Biochemist: The target is the RNA-binding protein KhpA from candidate-phyla bacteria, possibly just one domain of it: MKSLLEYIVKSLVDNPEKVKIHVCEGKKTTLYEIEIDKEDIGKVIGKDGTTLDAINTLLSVSSVKNNRKSVLEIID

The starting binder is an antibody Fv: VH: QVQLQQWGAGLLKPSETLSLTCAVYGGYFSGYYYSWIRQPPGKGLEWIGEISQKGSTNYNPSLKSRVTMSVDTSKNQFSLKVSSVTAADTAVYFCARGTYYMGMAFVWGKGTTVTVSS VL: QSVLTQPPSASGTPGQRVSISCSGSSSNLEDSDVWWYQQLPGTAPKLLIFEDDARPSGVPDRFSGSKSGTSASLAISGLRSEDEADYYCAAYDESSGTTVFGTGTKVTVL

Structure prediction before any mutation:
Amino acid sequence: MKSLLEYIVKSLVDNPEKVKIHVCEGKKTTLYEIEIDKEDIGKVIGKDGTTLDAINTLLSVSSVKNNRKSVLEIID
Amino acid sequence: QVQLQQWGAGLLKPSETLSLTCAVYGGYFSGYYYSWIRQPPGKGLEWIGEISQKGSTNYNPSLKSRVTMSVDTSKNQFSLKVSSVTAADTAVYFCARGTYYMGMAFVWGKGTTVTVSS
Amino acid sequence: QSVLTQPPSASGTPGQRVSISCSGSSSNLEDSDVWWYQQLPGTAPKLLIFEDDARPSGVPDRFSGSKSGTSASLAISGLRSEDEADYYCAAYDESSGTTVFGTGTKVTVL
């Protein structure tokens, strides 16, 4: 999931070299932190949040299959 | 970055209804549980309740008869109402975002001070 | 009703290790994970530890959590002046069906 998320985010932004995906694994919850340049935040969120919603949908499907919960945060 | 911005009336008279709203910015709203927590002056944190993306609620039993939460997905907002307030409801009220199955907070709003006068 | 009990205060000098206990019951800490929050003076709480011992990337590794039975602990190694804050544990309590917070611990750096 980390590598897929990294590939997607790098494809969306103008500064792909600044993209870092941090994965913090708890016992039940996986925290995904997307570190990107401030000017790229809108590109990851997308028009009316549609891009970010699609990303979260992918995480939610993986979470159900793995019996895990996910939290997605954008950090700069 | 994800931010929870909250607003509502900060000064109330006894018996009025407290009404607060929280909105999600810099991130998205769907797929999470949301919660409200309050902190009376000089005291600790008290959980008020949580609400799911579908509007399913779970409230603190000591407050349940007076508490209503709601969600408006079209505005990326969720709200708290506490009816029949007294001086004991004076506190800073925080909204928070949790996981997609429970409202244990990952991100907190900055808080809204609510004072109930005598 | 069910609360998580913490010492009201803890103190240390810069560089020391400070530990904060969180005492619960079989209805919460035994079966539910503990969460820890830091509240700097005049600010909202911030997530410090989730699910017993997991740290978000912005939290220094000198903060650590543990849980055994009905007790949990937050440790701060290499204490710094910016660590002066209130600390709260939290957990889900199955008997009441609610999230419960600890009573809070004020950490003072001497």

Where do they meet?

Structural biologist: Nothing here has been made or assayed, so structures and outcomes alike are predictions. Binder residues carry H: or L: for the heavy or light chain, target residues have no prefix, and numbering is sequential along each chain.

The light chain meets the target's G26–K27–K28 loop and nearby strand residues, including C24, T29, L31 and E33. CDR-H3 lies across the strands at L31, K69, V71 and E73, while CDR-H1 reaches helical L52 and N56.

Biochemist: What happens with L:F50Y and L:D52S?

Structural biologist: Predicted affinity is much lower. Framework residue L:F50 originally rests against C24, G26 and L31, and L:D52 in CDR-L2 forms a salt bridge with K27. The variant has no reliable pose, so a cost from the added hydroxyl or missing charge is only an inference.

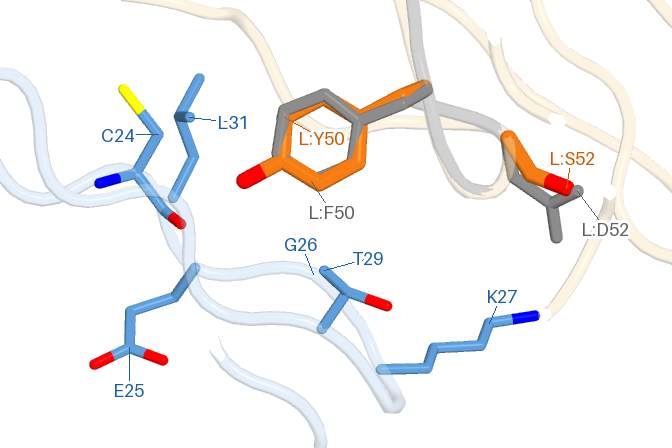
L:F50Y and L:D52S, with old side chains gray, new ones orange, and target residues including C24, K27 and L31 blue. Each close-up shows one of several predicted models, with close polar atoms joined by dashes; the text counts only contacts that most of the models share.

Biochemist: And H:S30L, L:E51S and L:A54F?

Structural biologist: They lower predicted affinity. H:S30 and L:A54 only graze the target, but L:E51 in CDR-L2 hydrogen-bonds to the backbone of K27, K28 and T29, and to the T29 side chain. Serine probably cannot reproduce that network, though the new contacts are uncertain.

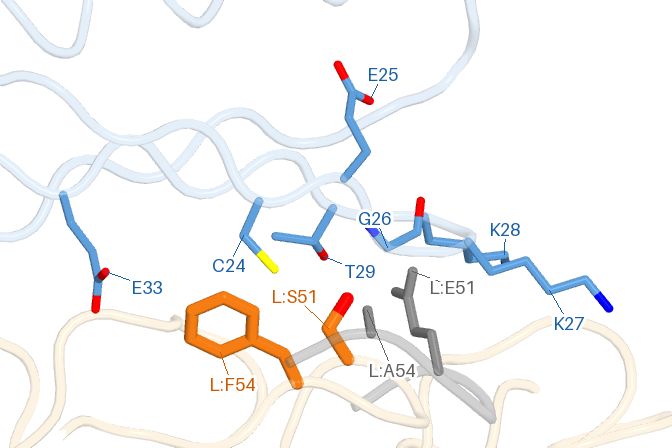
L:E51S and L:A54F beside target residues C24 through T29.

Biochemist: What about H:Y28L, H:F106Q and L:F50Y?

Structural biologist: Predicted affinity falls sharply. Three aromatic contacts are altered: H:Y28 against L52 and N56, H:F106 against T29, L31 and V71, and L:F50 against its patch. No dependable pose emerges, and their effects cannot be separated.

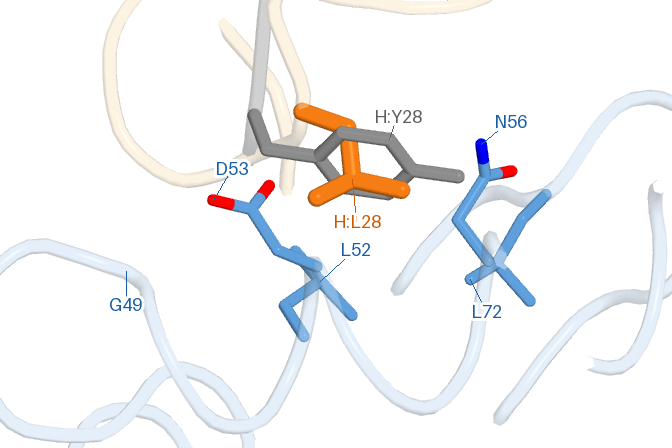
H:Y28L near L52 and N56, with the variant laid onto the earlier pose.

Biochemist: Suppose we combine H:T99D and L:F50H?

Structural biologist: Predicted affinity is again far lower. H:T99 in CDR-H3 originally touches V71, so both edits add polarity beside hydrophobic target residues. That may be unfavorable, but the variant cannot be placed reliably.

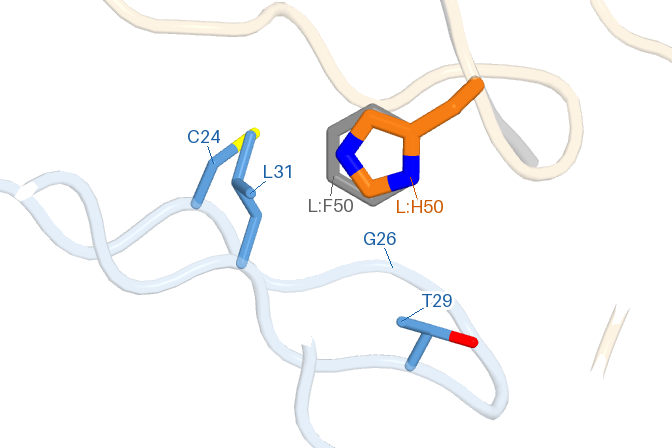
L:F50H with C24, G26, T29 and L31.

Biochemist: How do H:Y28H and H:G98D fare?

Structural biologist: Predicted affinity is about the same. Histidine keeps the L52 contact but gives up N56. H:G98 skimmed V71, whereas the aspartate has no steady partner, and H:F106 also loses V71. These changes seem tolerated together, but the starting Fv remains the working design.

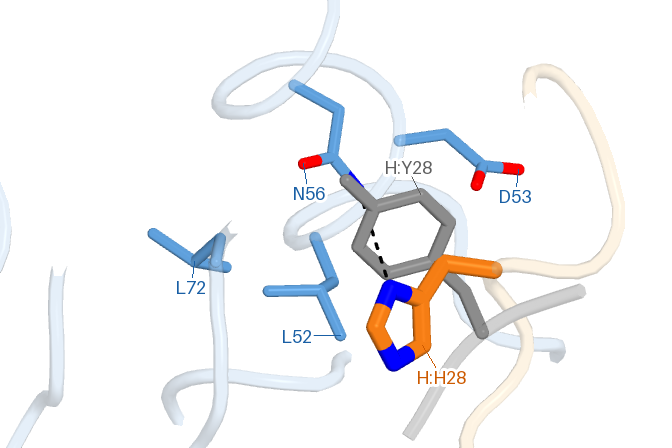
H:Y28H near L52, D53 and N56.

Biochemist: What of H:G26E, H:R97F and L:F50T?

Structural biologist: They give much lower predicted affinity. H:G26 only brushes I45 and I74, but H:R97 in CDR-H3 forms a salt bridge with E73 and a hydrogen bond to the L72 backbone. A phenyl ring can make neither, and threonine removes the ring at L:50. No trustworthy pose shows what replaces those contacts.

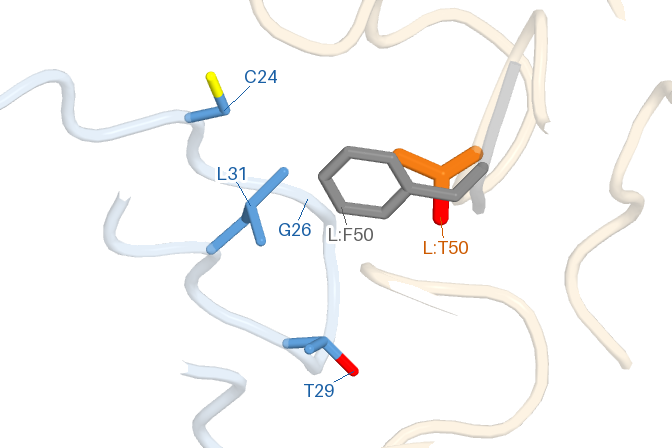
L:F50T near C24 and L31, with the variant laid onto the earlier pose.

Biochemist: And L:D33L with L:D53E?

Structural biologist: Predicted affinity is higher, and both edits enter the working design. In CDR-L1, L:33 trades a salt bridge with K28 for packing against K27 and K28. Lysine has a long hydrocarbon stem, which may suit leucine. L:53, previously without a steady contact, now just reaches K27 and could also contribute.

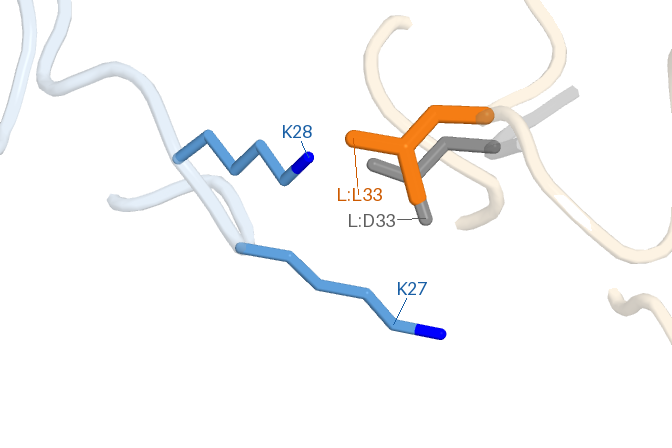
L:D33L beside K27 and K28.

Biochemist: What do H:Y32W and L:L33I do?

Structural biologist: Predicted affinity drops. H:Y32 in CDR-H1 hydrogen-bonds to the L72 backbone, and tryptophan lacks its hydroxyl. Isoleucine branches earlier than leucine and might fit the two lysines less well. Without a reliable pose, both explanations are tentative.

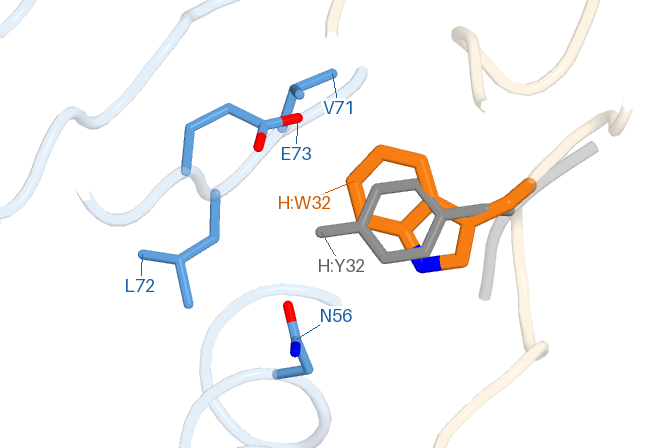
H:Y32W with N56, V71, L72 and E73.

Biochemist: How about H:Y100M and H:F106Y, both in CDR-H3?

Structural biologist: This pair raises predicted affinity and is carried forward. H:F106 lay against L31 and V71; tyrosine contacts L31, E33, E73 and I75 and hydrogen-bonds to E33. A ring with a polar tip plausibly suits this mixed hydrophobic and acidic surface. H:100 loses its K69 contact, H:T99 moves from V71 to K69, and H:M104 picks up T29 and V71, so the gain may be distributed.

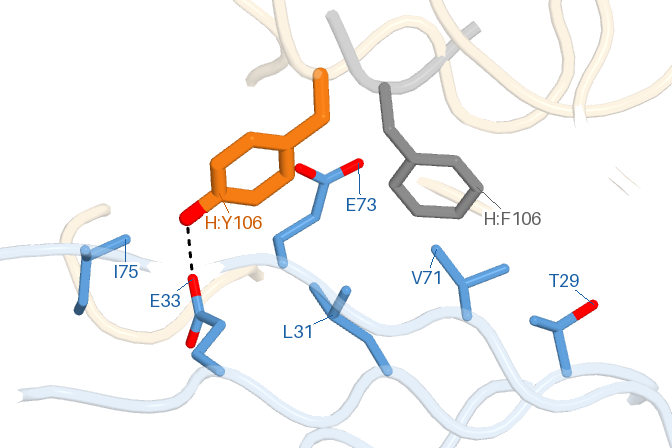
H:F106Y among L31, E33, V71, E73 and I75.

Biochemist: Then H:Y106A, L:F50L and L:D52E?

Structural biologist: Predicted affinity is far lower. Alanine loses all the tyrosine's steady contacts, and leucine at L:50 keeps C24 but not G26 or L31. L:E52 preserves the K27 salt bridge, so the two missing rings around L31 are the likelier cause.

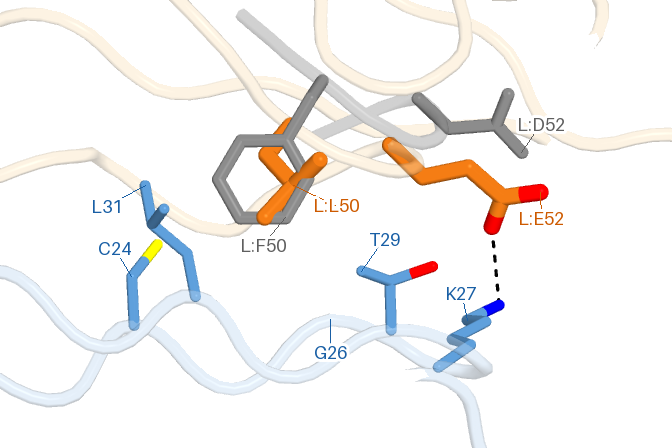
L:F50L and L:D52E with C24, G26, K27 and L31.

Biochemist: What if L:F50L comes with H:T99S and H:Y106F?

Structural biologist: That also leaves predicted affinity much lower. Leucine again reaches only C24. Phenylalanine at H:106 contacts L31 and V71 but cannot hydrogen-bond to E33, while H:99 switches from K69 to V71 and H:M104 loses its packing. Keeping a ring at H:106 is apparently insufficient in this combination.

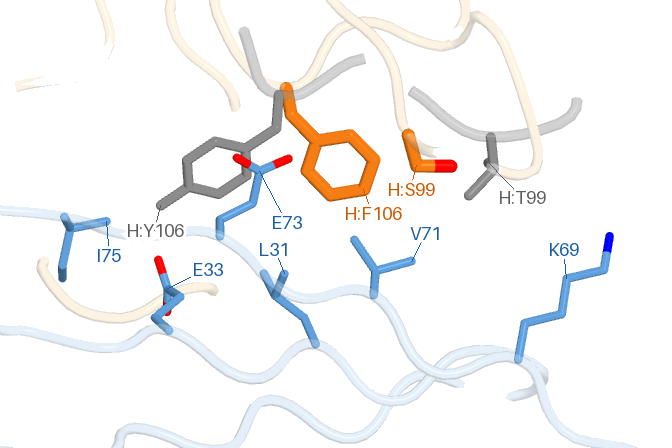
H:Y106F and H:T99S with L31, E33, K69 and V71.

Biochemist: And the CDR-H1 pair H:Y32H and H:Y33I?

Structural biologist: Predicted affinity goes down. Histidine only skims L72 and E73, losing the hydrogen bond to the L72 backbone, perhaps because it is shorter. H:33 has no steady target contact either way, but could affect loop shape. H:M104 also comes away from T29 and V71.

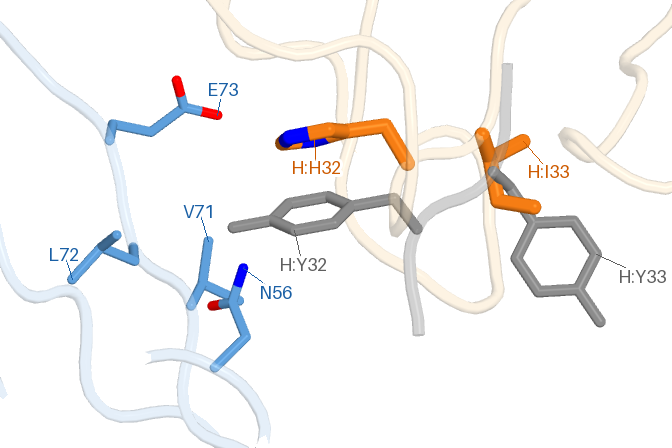
H:Y32H and H:Y33I near V71, L72 and E73.

Biochemist: What comes of H:F29L, H:T99E and L:F50W?

Structural biologist: The result is lower predicted affinity. Tryptophan retains C24, G26 and L31, and H:29 has no steady contact before or after. Glutamate at H:99 only grazes K69, where threonine packed, and forms no salt bridge. These small contact changes do not clearly explain the loss.

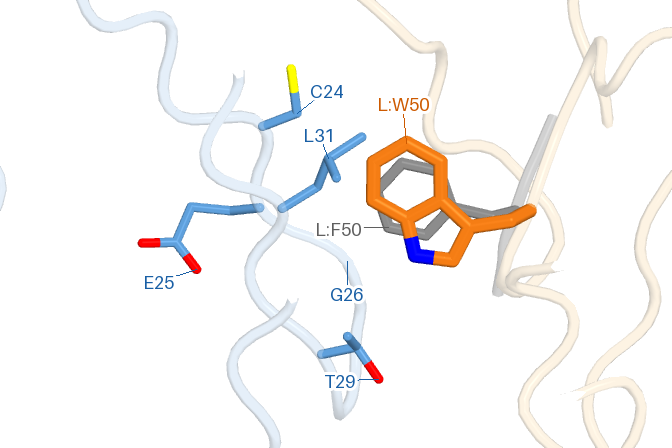
L:F50W beside C24, G26 and L31.

Biochemist: And H:F29L with H:V107W and L:E51L?

Structural biologist: Predicted affinity declines steeply, and the binder adopts a different pose. Leucine at L:51 sits against C24 and L31, without glutamate's hydrogen bonds to K27, K28 and T29. H:107 loses a faint E73 contact, and H:29 still has no partner. This suggests that L:E51 helps set the binder's orientation.

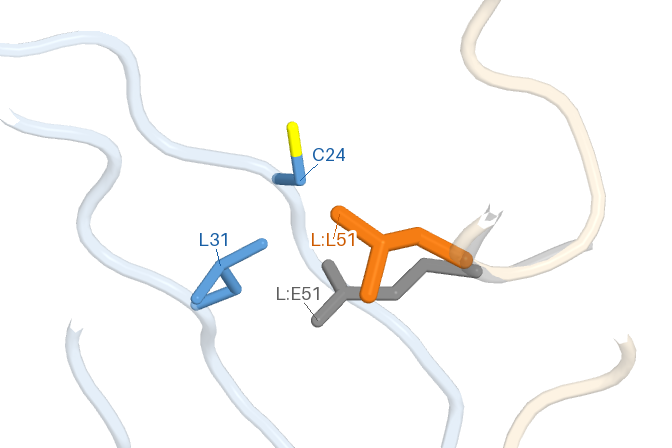
L:E51L near C24 and L31, with the old binder laid onto the new pose.

Biochemist: How does L:L33Q with L:E51D compare?

Structural biologist: Its predicted affinity is much lower. Aspartate keeps the charge but is one carbon shorter, possibly too short for the loop's backbone, while glutamine replaces the leucine lying against K28. The pose is too uncertain to check either idea.

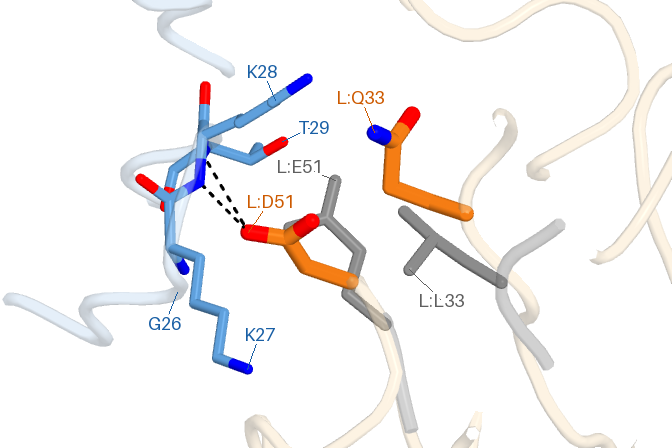
L:E51D and L:L33Q beside G26, K27, K28 and T29.

Biochemist: What about H:Y106R, L:L33W and L:P56Y?

Structural biologist: They lower predicted affinity greatly. Arginine forms a salt bridge with E73 but abandons L31, E33 and I75. L:33 moves from K28 to T29, and L:56 in CDR-L2 keeps L31 while adding a hydrogen bond to E33. The pose shifts, however, breaking the H:R97 salt bridge and the H:Y32 hydrogen bond, which may outweigh the additions.

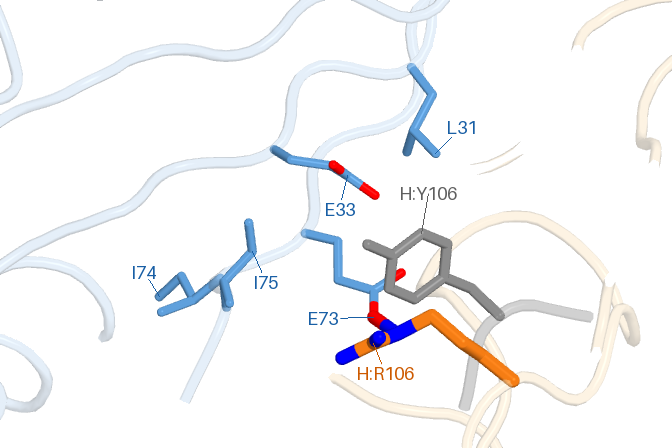
H:Y106R with L31, E33, E73 and I75.

Biochemist: And H:G26R, H:Y106K and L:F50Y?

Structural biologist: Predicted affinity ends up far lower. Lysine pairs with both E33 and E73 but loses L31 and I75. Tyrosine at L:50 keeps C24 and L31 without G26, and H:26 loses its slight touch on I45. Here, complementary charge does not seem to make up for lost packing.

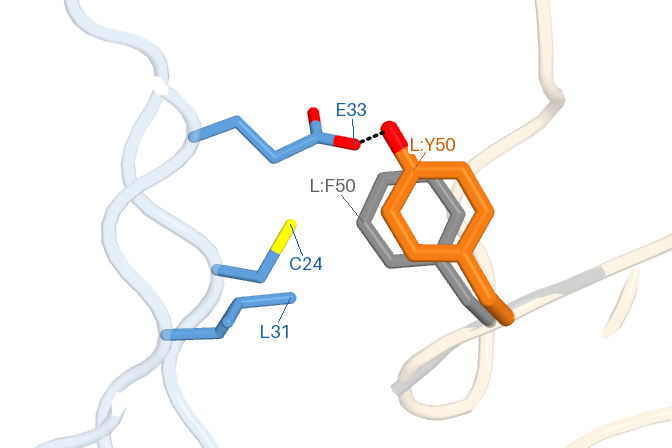
L:F50Y near C24, L31 and E33, with the old binder laid onto the new pose.

Biochemist: What happens with H:Y28S, H:T99F and H:Y101E?

Structural biologist: Predicted affinity rises, and all three join the working design. H:Y28 by now only brushed D53; serine hydrogen-bonds to it and contacts L52. Phenylalanine at H:99 leaves K69 to cover L31, V71 and E73, plausibly burying more of the strands. H:101 goes from no steady contact to grazing K69. Elsewhere, L:E53 gains a salt bridge with K27, while the H:Y32 hydrogen bond and H:M104 packing disappear. No single edit can take the credit.

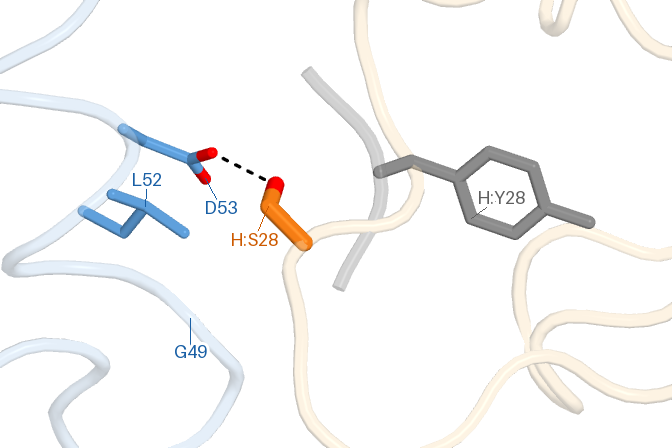
H:Y28S beside G49, L52 and D53.

Biochemist: Which design is best overall?

Structural biologist: That variant, whose predicted affinity is far higher than the starting Fv's and whose interface is confidently modelled. It carries H:Y28S, H:T99F, H:Y100M, H:Y101E, H:F106Y, L:D33L and L:D53E: VH: QVQLQQWGAGLLKPSETLSLTCAVYGGSFSGYYYSWIRQPPGKGLEWIGEISQKGSTNYNPSLKSRVTMSVDTSKNQFSLKVSSVTAADTAVYFCARGFMEMGMAYVWGKGTTVTVSS VL: QSVLTQPPSASGTPGQRVSISCSGSSSNLEDSLVWWYQQLPGTAPKLLIFEDEARPSGVPDRFSGSKSGTSASLAISGLRSEDEADYYCAAYDESSGTTVFGTGTKVTVL

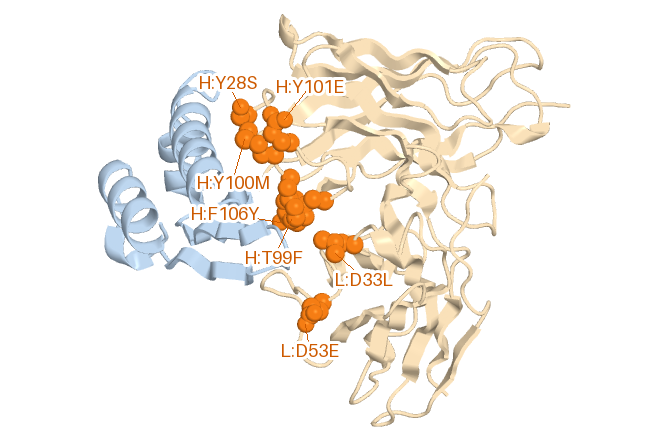
The final complex, with the target pale blue, the binder pale orange, and side chains that differ from the start as orange spheres.

Biochemist: So what does this target want from a binder?

Structural biologist: At the lysine-bearing loop, the predictions favor glutamate at L:51 for backbone hydrogen bonds, acids at L:52 and L:53 for K27, and leucine at L:33 against both lysines.

Across the strands, they favor aromatic packing flanked by polar contacts: L:F50 on C24 and L31, H:F99 on L31, V71 and E73, and H:Y106, which in the final model touches only E73. H:R97 supplies the salt bridge to E73, and L:S57 hydrogen-bonds to E33. Flexible H:M100 and H:M102 cover N56, T29 and K69 between them, while small, polar H:S28 meets the helix at L52 and D53.

The predictions argue against replacing L:F50 or L:E51, even conservatively, since every variant that does so fares worse. They also discourage trading the H:106 ring for a small or charged side chain, or replacing H:R97 or H:Y32. Because the edits always come in groups, these preferences are inferred, and are firmest where several variants agree.